# Minibinder variants against the lipoyl-binding domain of a Bacillus subtilis acetyltransferase

Target sequence: AVKVVMPKLGMAMKQGEVSIWNKKVGDPVEKGESIASIQSEKIEMEIEAPEKGTLIDIKVKEGEEVPPGTAICYIG

Starting binder sequence: GPKYVKVALLKQRKYGIFELVDENGKEIFIKYDKPMSDEELKKLARRLAKEHYPEVKEIEIEIHPINPQ

Here is the predicted structure of the unmutated complex.
Amino acid sequence: AVKVVMPKLGMAMKQGEVSIWNKKVGDPVEKGESIASIQSEKIEMEIEAPEKGTLIDIKVKEGEEVPPGTAICYIG
Amino acid sequence: GPKYVKVALLKQRKYGIFELVDENGKEIFIKYDKPMSDEELKKLARRLAKEHYPEVKEIEIEIHPINPQ
């Protein structure tokens, strides 16, 4: 399974939030397809599926803040 | 104004962010949302650095994949 992490959006980022999930567990995904929007205090961006597969696990709920490096989902 | 700018690029296939950091530690974030080659991204990074820092003399560019595999 491919682990997708909360990226570090700038050197000062301490926490990031998944603002919205664009996919549900069980959904197929293509490489490069947006699966979630994330945000920090300074900026928001789309997170892409790094590989083709199925979204098999979501670890972080919408609105939940986590530090960079935290697994937010898995693609299998 | 600042004469040195570091541009860190957080890159995915389509979506990414330029983080421009001047010699005083001030940050500017610029999003992009279309596929671009590394060469196109580096060219854009230099243009953005000059646009935001007209006196810039040195531009350092780093490209970082956002999720390692």
């Amino acid at each position: 399974a491919v682990k997708v992490v909360m990226p570090k959006l700038g050197m000062a980022m301490k926490q990031g939030e998944v603002s919205i999930w664009n996919k549900k567990v069980g959904d197929p995904v293509e490489k490069g397809e947006s699966i979630a929007s994330i945000q920090s205090e300074k900026i928001e961006m789309e997170i892409e599926a790094p590989e083709k597969g199925t979204l098999i696990d979501i670890k972080v709920k919408e609105g939940e803040e986590v530090p960079p490096g935290t697994a937010i989902c898995y693609i299998g | 104004g600042p004469k040195y700018v570091k541009v860190a690029l957080l890159k995915q296939r389509k979506y990414g962010i330029f983080e421009l950091v001047d010699e005083n530690g001030k940050e500017i974030f610029i999003k992009y949302d279309k596929p671009m080659s590394d060469e196109e991204l580096k060219k854009l990074a230099r243009r953005l650095a000059k646009e935001h820092y007209p006196e810039v003399k040195e531009i350092e560019i780093e490209i970082h994949p956002i999720n390692p595999q």

The target is the lipoyl-binding domain of the dihydrolipoyllysine-residue acetyltransferase component of the Bacillus subtilis acetoin cleaving system. Its site takes in two strands, Val2 to Val5 and Glu44 to Glu48, and loop residues including Pro7 to Met11, Lys31, Gly32, Lys42 and Ile43. The 69-residue minibinder meets this surface with three strands and nearby loops.

All structures and binding outcomes described here come from computation, and none from measurement. Each candidate applies changes to the baseline, the best binder up to that point.

## Candidate 1

With p.Arg13His, p.Ile30Ser and p.Ile66Trp, predicted affinity decreases sharply. In the baseline, binder Arg13 rests against target Gly32 and hydrogen bonds through its backbone to target Glu48. Binder Ile66 covers target Pro7 and Met45, while binder Ile30 has no stable partner on the target. The variant cannot be placed reliably, so the cause is unresolved.

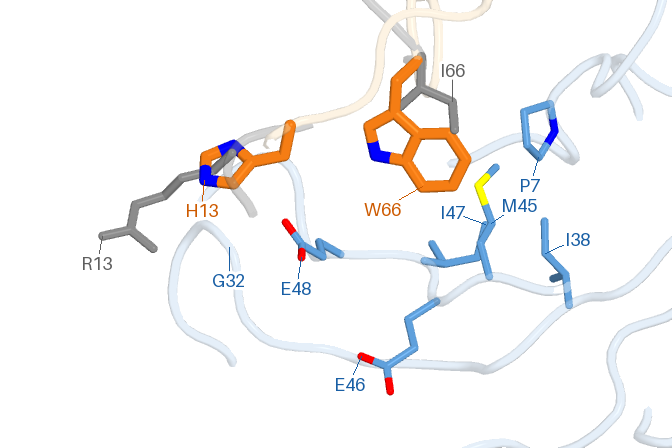
The changes p.Ile66Trp and p.Arg13His, with old side chains in gray, new ones in orange, and target residues including Pro7, Gly32, Met45 and Glu48 in blue. Throughout, dashed lines are the polar contacts of just the one model drawn; the text follows the consensus of the predictions, so the two can differ.

## Candidate 2

The single change p.Tyr15Ser is superior by the score and becomes the baseline. On the binder's second strand, tyrosine lies against target Glu46 and Glu48. Serine gives up that packing, keeps the backbone hydrogen bond to Glu48 and adds another through its hydroxyl. Binder Lys14 also gains contact with target Gly32 and Glu48, which suggests that the small side chain lets the adjoining loop settle closer.

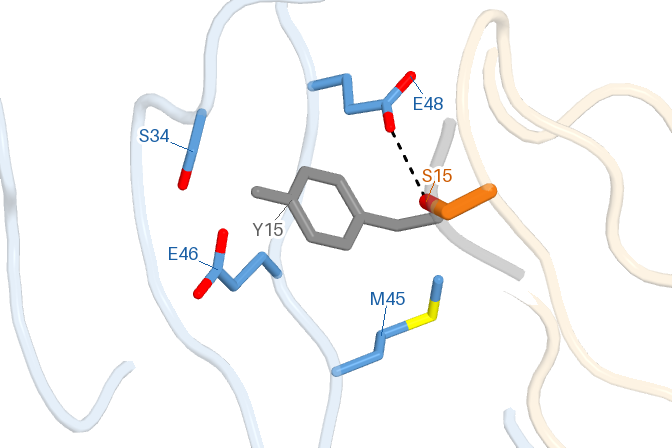
The change p.Tyr15Ser beside target Ser34, Met45, Glu46 and Glu48.

## Candidate 3

Combining p.Gln12Tyr, p.Arg13Lys and p.Glu27Phe gives a design far inferior by the score. In the baseline, binder Gln12 hydrogen bonds to the target backbone at Glu46 and Glu48, Arg13 lies against target Lys31 and Gly32, and Glu27 forms a salt bridge with target Lys42. The aromatic replacements plausibly disrupt the polar links, but there is no dependable model of the complex to confirm it.

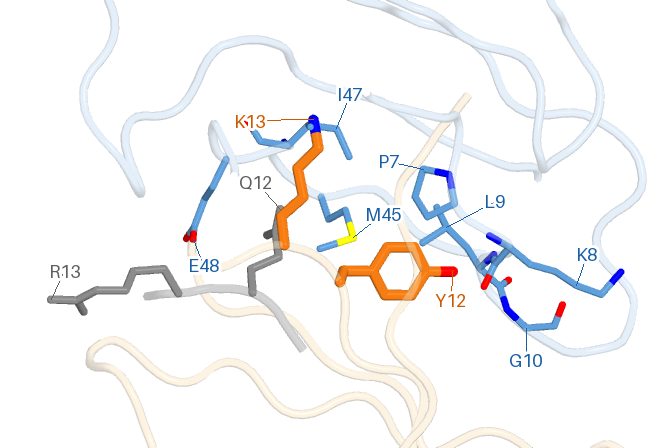
The changes p.Gln12Tyr and p.Arg13Lys, overlaid on the earlier design's pose, with target Leu9, Met45 and Glu48.

## Candidate 4

The changes are p.Glu19Gln, p.Glu27Asp and p.Phe29Ile. Predicted affinity increases, and all three are carried forward.

On the binder's third strand, the shorter Asp27 keeps the salt bridge to target Lys42, and now touches target Met11 and bonds to its backbone. Binder Ile29 retains the phenylalanine's contacts with target Leu9, Gly10 and Ile43, though not Lys42. On the second strand, Gln19 loses the glutamate's bond to the Met11 backbone. Binder Ile17 newly reaches target Leu9, and binder Lys31 reaches target Met45. The gain cannot be assigned to any one change.

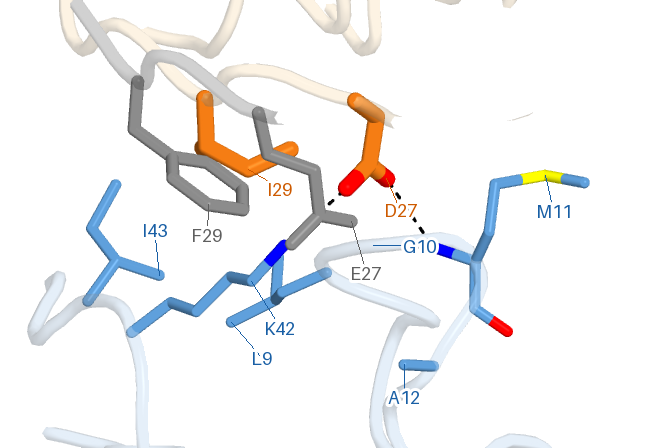
The changes p.Phe29Ile and p.Glu27Asp near target Leu9, Gly10, Met11, Lys42 and Ile43.

## Candidate 5

Together, p.Gln12Ile, p.Arg13Tyr and p.Ile17Phe bring a large decrease in predicted affinity. Binder Ile12 touches target Met45 and Glu48 but cannot make glutamine's hydrogen bonds. Binder Tyr13 adds packing against target Glu48, and Phe17 against target Gly10 and Ile43. Meanwhile, binder Ser15 loses its backbone bond to target Glu48, and Asp27 parts from target Met11. The extra packing appears to be a poor trade for those hydrogen bonds.

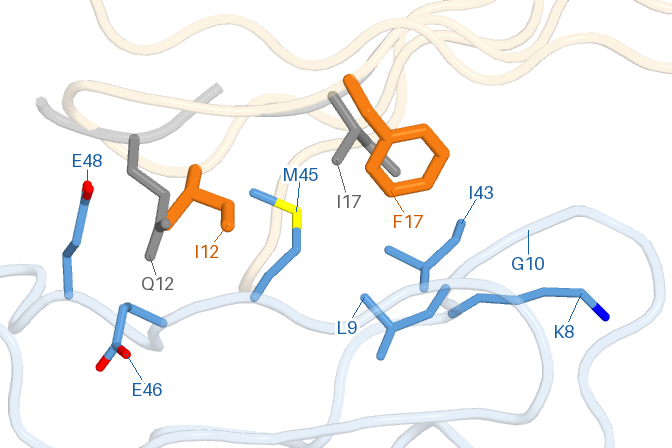
The changes p.Ile17Phe and p.Gln12Ile with target Leu9, Ile43, Met45, Glu46 and Glu48.

## Candidate 6

The design carrying p.Arg13Tyr, p.Ser15Asn and p.Asn67Leu is markedly inferior by the score. Binder Tyr13 keeps the backbone bond to target Glu48 but leaves target Lys31, and binder Asn15 adds a bond to the backbone of target Glu46. Near the binder's C-terminus, Leu67 only grazes target Lys3, whereas asparagine sits against target Val4 and Val5 and bonds to the Val5 backbone. Losing that attachment may contribute, though it is not isolated here.

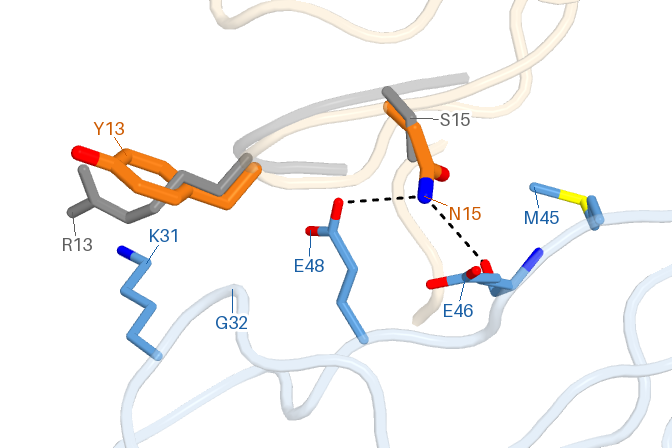
The changes p.Arg13Tyr and p.Ser15Asn beside target Lys31, Gly32, Glu46 and Glu48.

## Candidate 7

On its own, p.Gln19Glu leaves predicted affinity about the same, and the baseline keeps glutamine. Where glutamine makes only glancing contact, glutamate rests on target Gly10 and accepts a hydrogen bond from the Met11 backbone. Binder Asp27 loses its own hold on Met11, so one link seems simply to replace another.

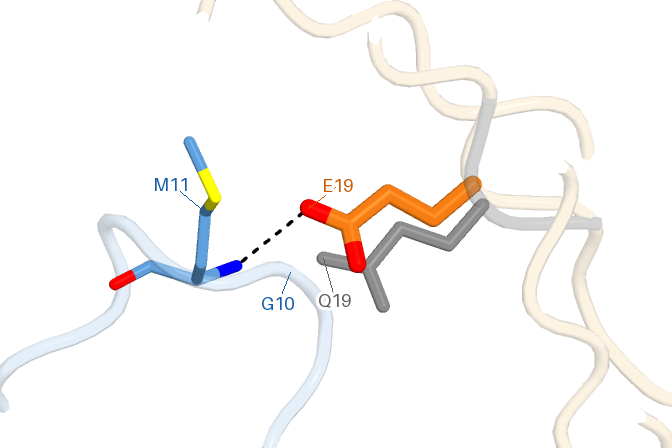
The change p.Gln19Glu next to target Gly10 and Met11.

## Candidate 8

With p.Ile29Phe alone, predicted affinity decreases. The ring adds target Lys42 to isoleucine's contacts, but binder Ile17 loses target Leu9 and binder Asp27 loses target Met11. In this setting, the larger side chain may keep its neighbors from seating against the target loop.

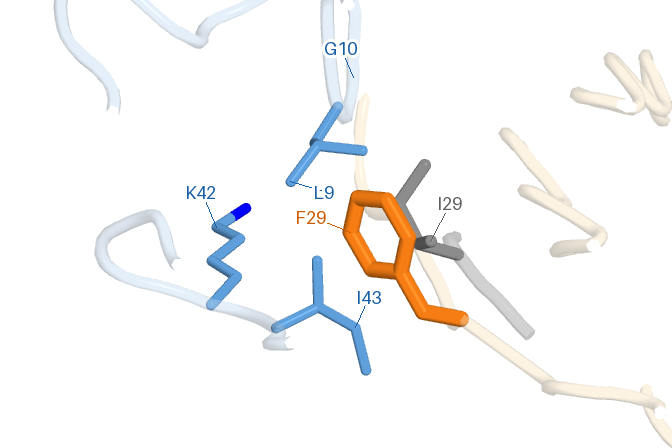
The change p.Ile29Phe among target Leu9, Gly10, Lys42 and Ile43.

## Candidate 9

The set p.Arg13Pro, p.Ile17Leu and p.Lys26Asn is far inferior by the score, and its binding geometry is uncertain. Proline restricts the backbone and lacks an amide hydrogen, which could upset the loop where binder Arg13 bonds to target Glu48. Leucine reshapes the side chain that meets target Leu9 and Met45, while binder Lys26 has no persistent target contact to lose.

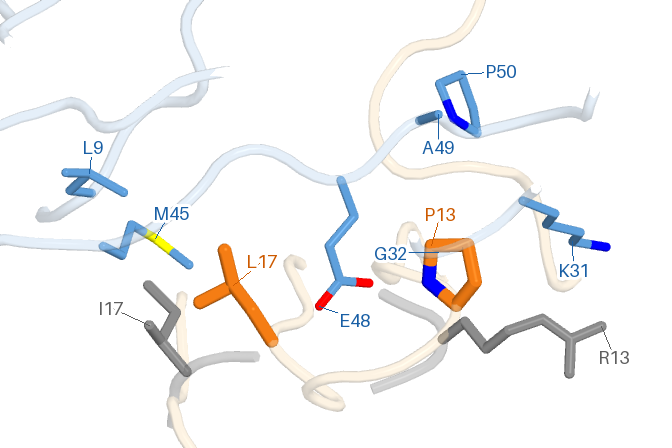
The changes p.Arg13Pro and p.Ile17Leu with target Leu9, Lys31, Gly32, Met45 and Glu48.

## Candidate 10

After p.Ile17Val, p.Gln19Met and p.Asp27Ile, predicted affinity decreases steeply. No trustworthy pose emerges, so any explanation rests on the baseline. Valine offers less surface to target Leu9 and Met45, and isoleucine can form neither aspartate's salt bridge to target Lys42 nor its bond to target Met11. Methionine replaces a glutamine that is hardly engaged.

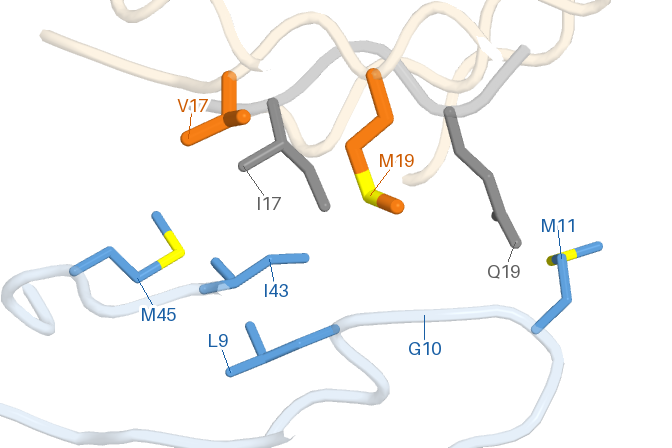
The changes p.Ile17Val and p.Gln19Met near target Leu9, Gly10, Met11 and Met45.

## Candidate 11

Taken alone, p.Ile17Phe is inferior by the score. This second-strand position keeps target Leu9 and Met45 and gains target Ile43, while binder Lys31 loses its contact with Ile43. Binder Asp27 and Ile29 both add contacts with target Lys42. The ring may fit this hydrophobic patch less well than isoleucine, but the contacts do not clearly explain the decline.

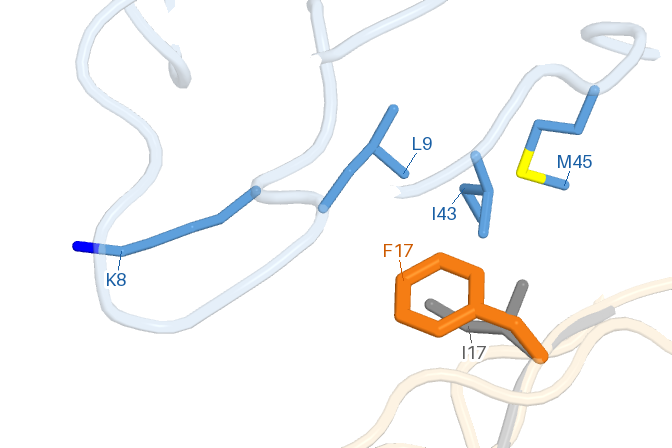
The change p.Ile17Phe beside target Lys8, Leu9, Ile43 and Met45.

## Candidate 12

Introducing p.Val21Ile, p.Ile29Phe and p.His64Glu greatly decreases predicted affinity. Binder residue 21 touches target Met11 before and after, and residue 64 has no lasting target contact in either form. As in candidate 8, binder Ile17 loses target Leu9 and Asp27 loses target Met11. The contacts leave the larger drop unexplained.

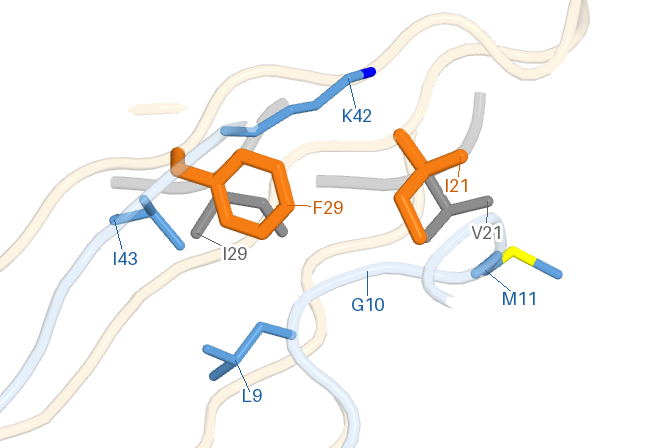
The changes p.Ile29Phe and p.Val21Ile with target Leu9, Met11, Lys42 and Ile43.

## Candidate 13

A variant with p.Gln12Lys, p.Arg13Asp and p.Ile29Tyr is strongly inferior by the score and has no well-defined placement. It replaces the amide that bonds to the backbone of target Glu46 and Glu48, puts an acid near Glu48, and enlarges the side chain facing target Leu9 and Ile43. Lost bonds, charge repulsion and crowding are all possible causes.

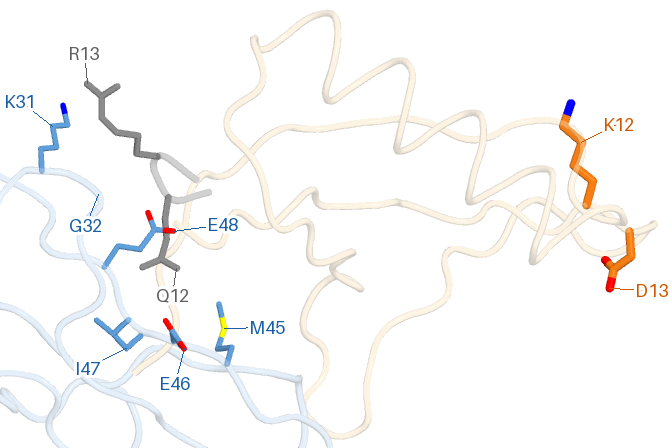
The changes p.Gln12Lys and p.Arg13Asp, overlaid on the earlier design's pose, with target Lys31, Gly32, Glu46 and Glu48.

## Candidate 14

The only change is p.Asn67Trp, and predicted affinity decreases sharply. Tryptophan lies against target Val4 and Pro50 but gives up asparagine's packing and backbone hydrogen bond at target Val5. Binder Lys31 also loses target Met45. Leucine in candidate 6 shows the same losses, suggesting that a small polar group suits this target strand better than hydrophobic bulk.

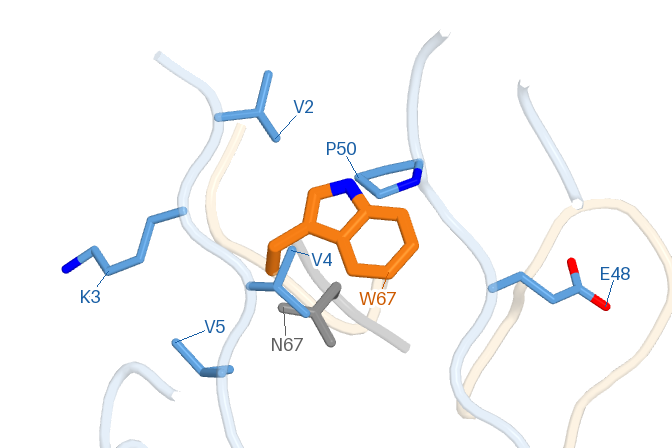
The change p.Asn67Trp near target Val4, Val5 and Pro50.

## Candidate 15

The combination p.Leu10Tyr, p.Gln19Glu and p.Ile29Phe is superior by the score and becomes the baseline. On the binder's first strand, leucine merely brushes target Lys8, whereas tyrosine lies along Lys8, Leu9 and Gly10 and hydrogen bonds to the Gly10 backbone. Binder Glu19 takes over the bond to target Met11 from Asp27. Binder Phe29 trades target Leu9 for Lys42, and this time binder Ile17 keeps Leu9 and adds target Ile43.

Separately, p.Gln19Glu is neutral and p.Ile29Phe unfavorable. That hints at a role for the tyrosine, but it is never tested alone, and the three may depend on one another.

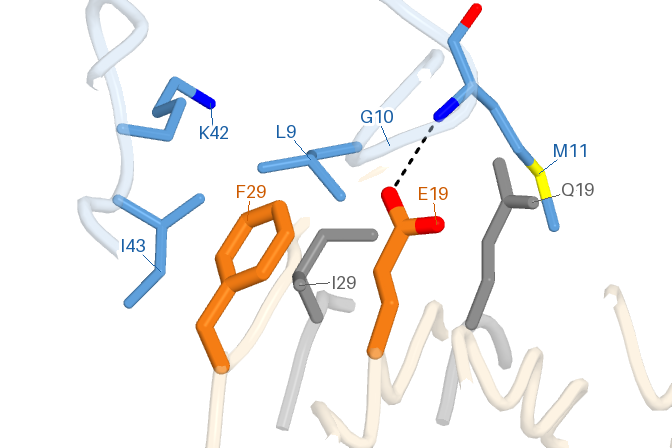
The changes p.Ile29Phe and p.Gln19Glu with target Leu9, Gly10, Met11, Lys42 and Ile43.

## Candidate 16

With p.Tyr10Asn, p.Gln12His and p.Asp27Gln, predicted affinity decreases by a wide margin. The complex cannot be modeled with confidence, but all three binder positions make polar links in the baseline. Asparagine may be too short to reach target Gly10, histidine may miss the backbone of target Glu46 and Glu48, and glutamine lacks the charge to pair with target Lys42.

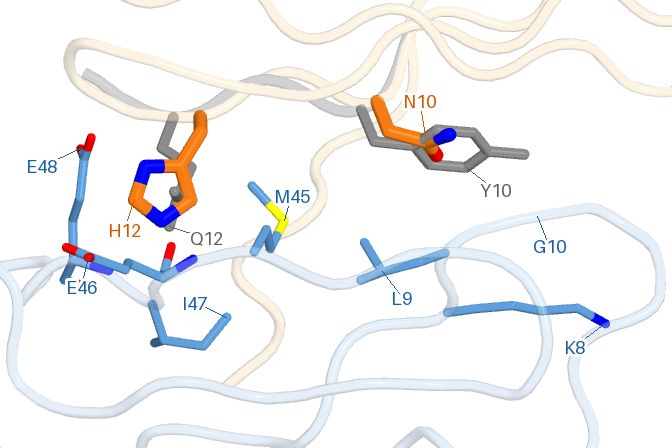
The changes p.Gln12His and p.Tyr10Asn, overlaid on the earlier design's pose, with target Lys8, Gly10, Glu46 and Glu48.

## Candidate 17

Applying p.Tyr10Trp, p.Lys14Arg and p.Lys31Tyr yields a design far inferior by the score. Binder Trp10 touches target Lys8, Gly10 and Met11 but lacks the bond to Gly10, while Arg14 preserves lysine's contacts. Binder Tyr31 only skims target Met45, where lysine lies on target Ile43 and bonds to the Glu44 backbone. The missing hydrogen bonds are a plausible cause, although their effects cannot be separated.

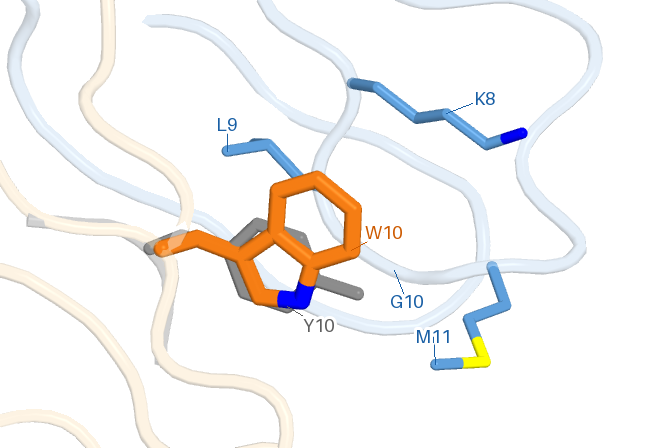
The change p.Tyr10Trp beside target Lys8, Leu9, Gly10 and Met11.

## The best design and what the predictions favor

Candidate 15 is the best overall, with predicted affinity far above the start and a confidently modeled interface. Its net changes are p.Leu10Tyr, p.Tyr15Ser and p.Glu27Asp.

Final binder sequence: GPKYVKVALYKQRKSGIFELVDENGKDIFIKYDKPMSDEELKKLARRLAKEHYPEVKEIEIEIHPINPQ

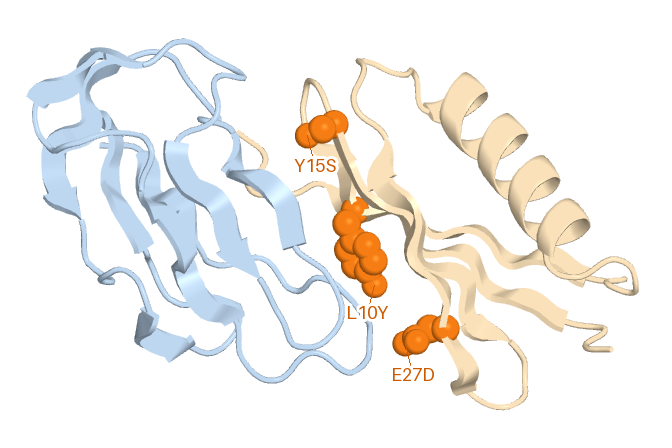
The whole final complex, with the target in pale blue, the binder in pale orange and side chains that differ from the start as orange spheres.

The predictions favor a binder whose side chains hydrogen bond to the target's exposed backbone: Tyr10 to target Gly10, Gln12 to target Glu46 and Glu48, Glu19 to target Met11, Lys31 to target Glu44, and Asn67 to target Val5. Target Glu48 is also held by the backbone of binder residues 13 to 15, where a small, polar serine at 15 is preferred to tyrosine.

Between these links, the favored design places a medium-sized hydrophobic residue, Ile17, against target Leu9, Ile43 and Met45, and another, Ile66, against target Pro7 and Met45. An acid at binder position 27 pairs with target Lys42. Position 29 takes isoleucine or phenylalanine depending on its neighbors, and position 19 tolerates glutamine in the setting tested.

Single changes argue against aromatic bulk at binder positions 15, 17 and 67. Every candidate that replaces Gln12 or Arg13, or removes the acid at 27, fares much worse, though always alongside other changes. Above all, the predictions disfavor trading a hydrogen bond to the target backbone for a larger hydrophobic side chain.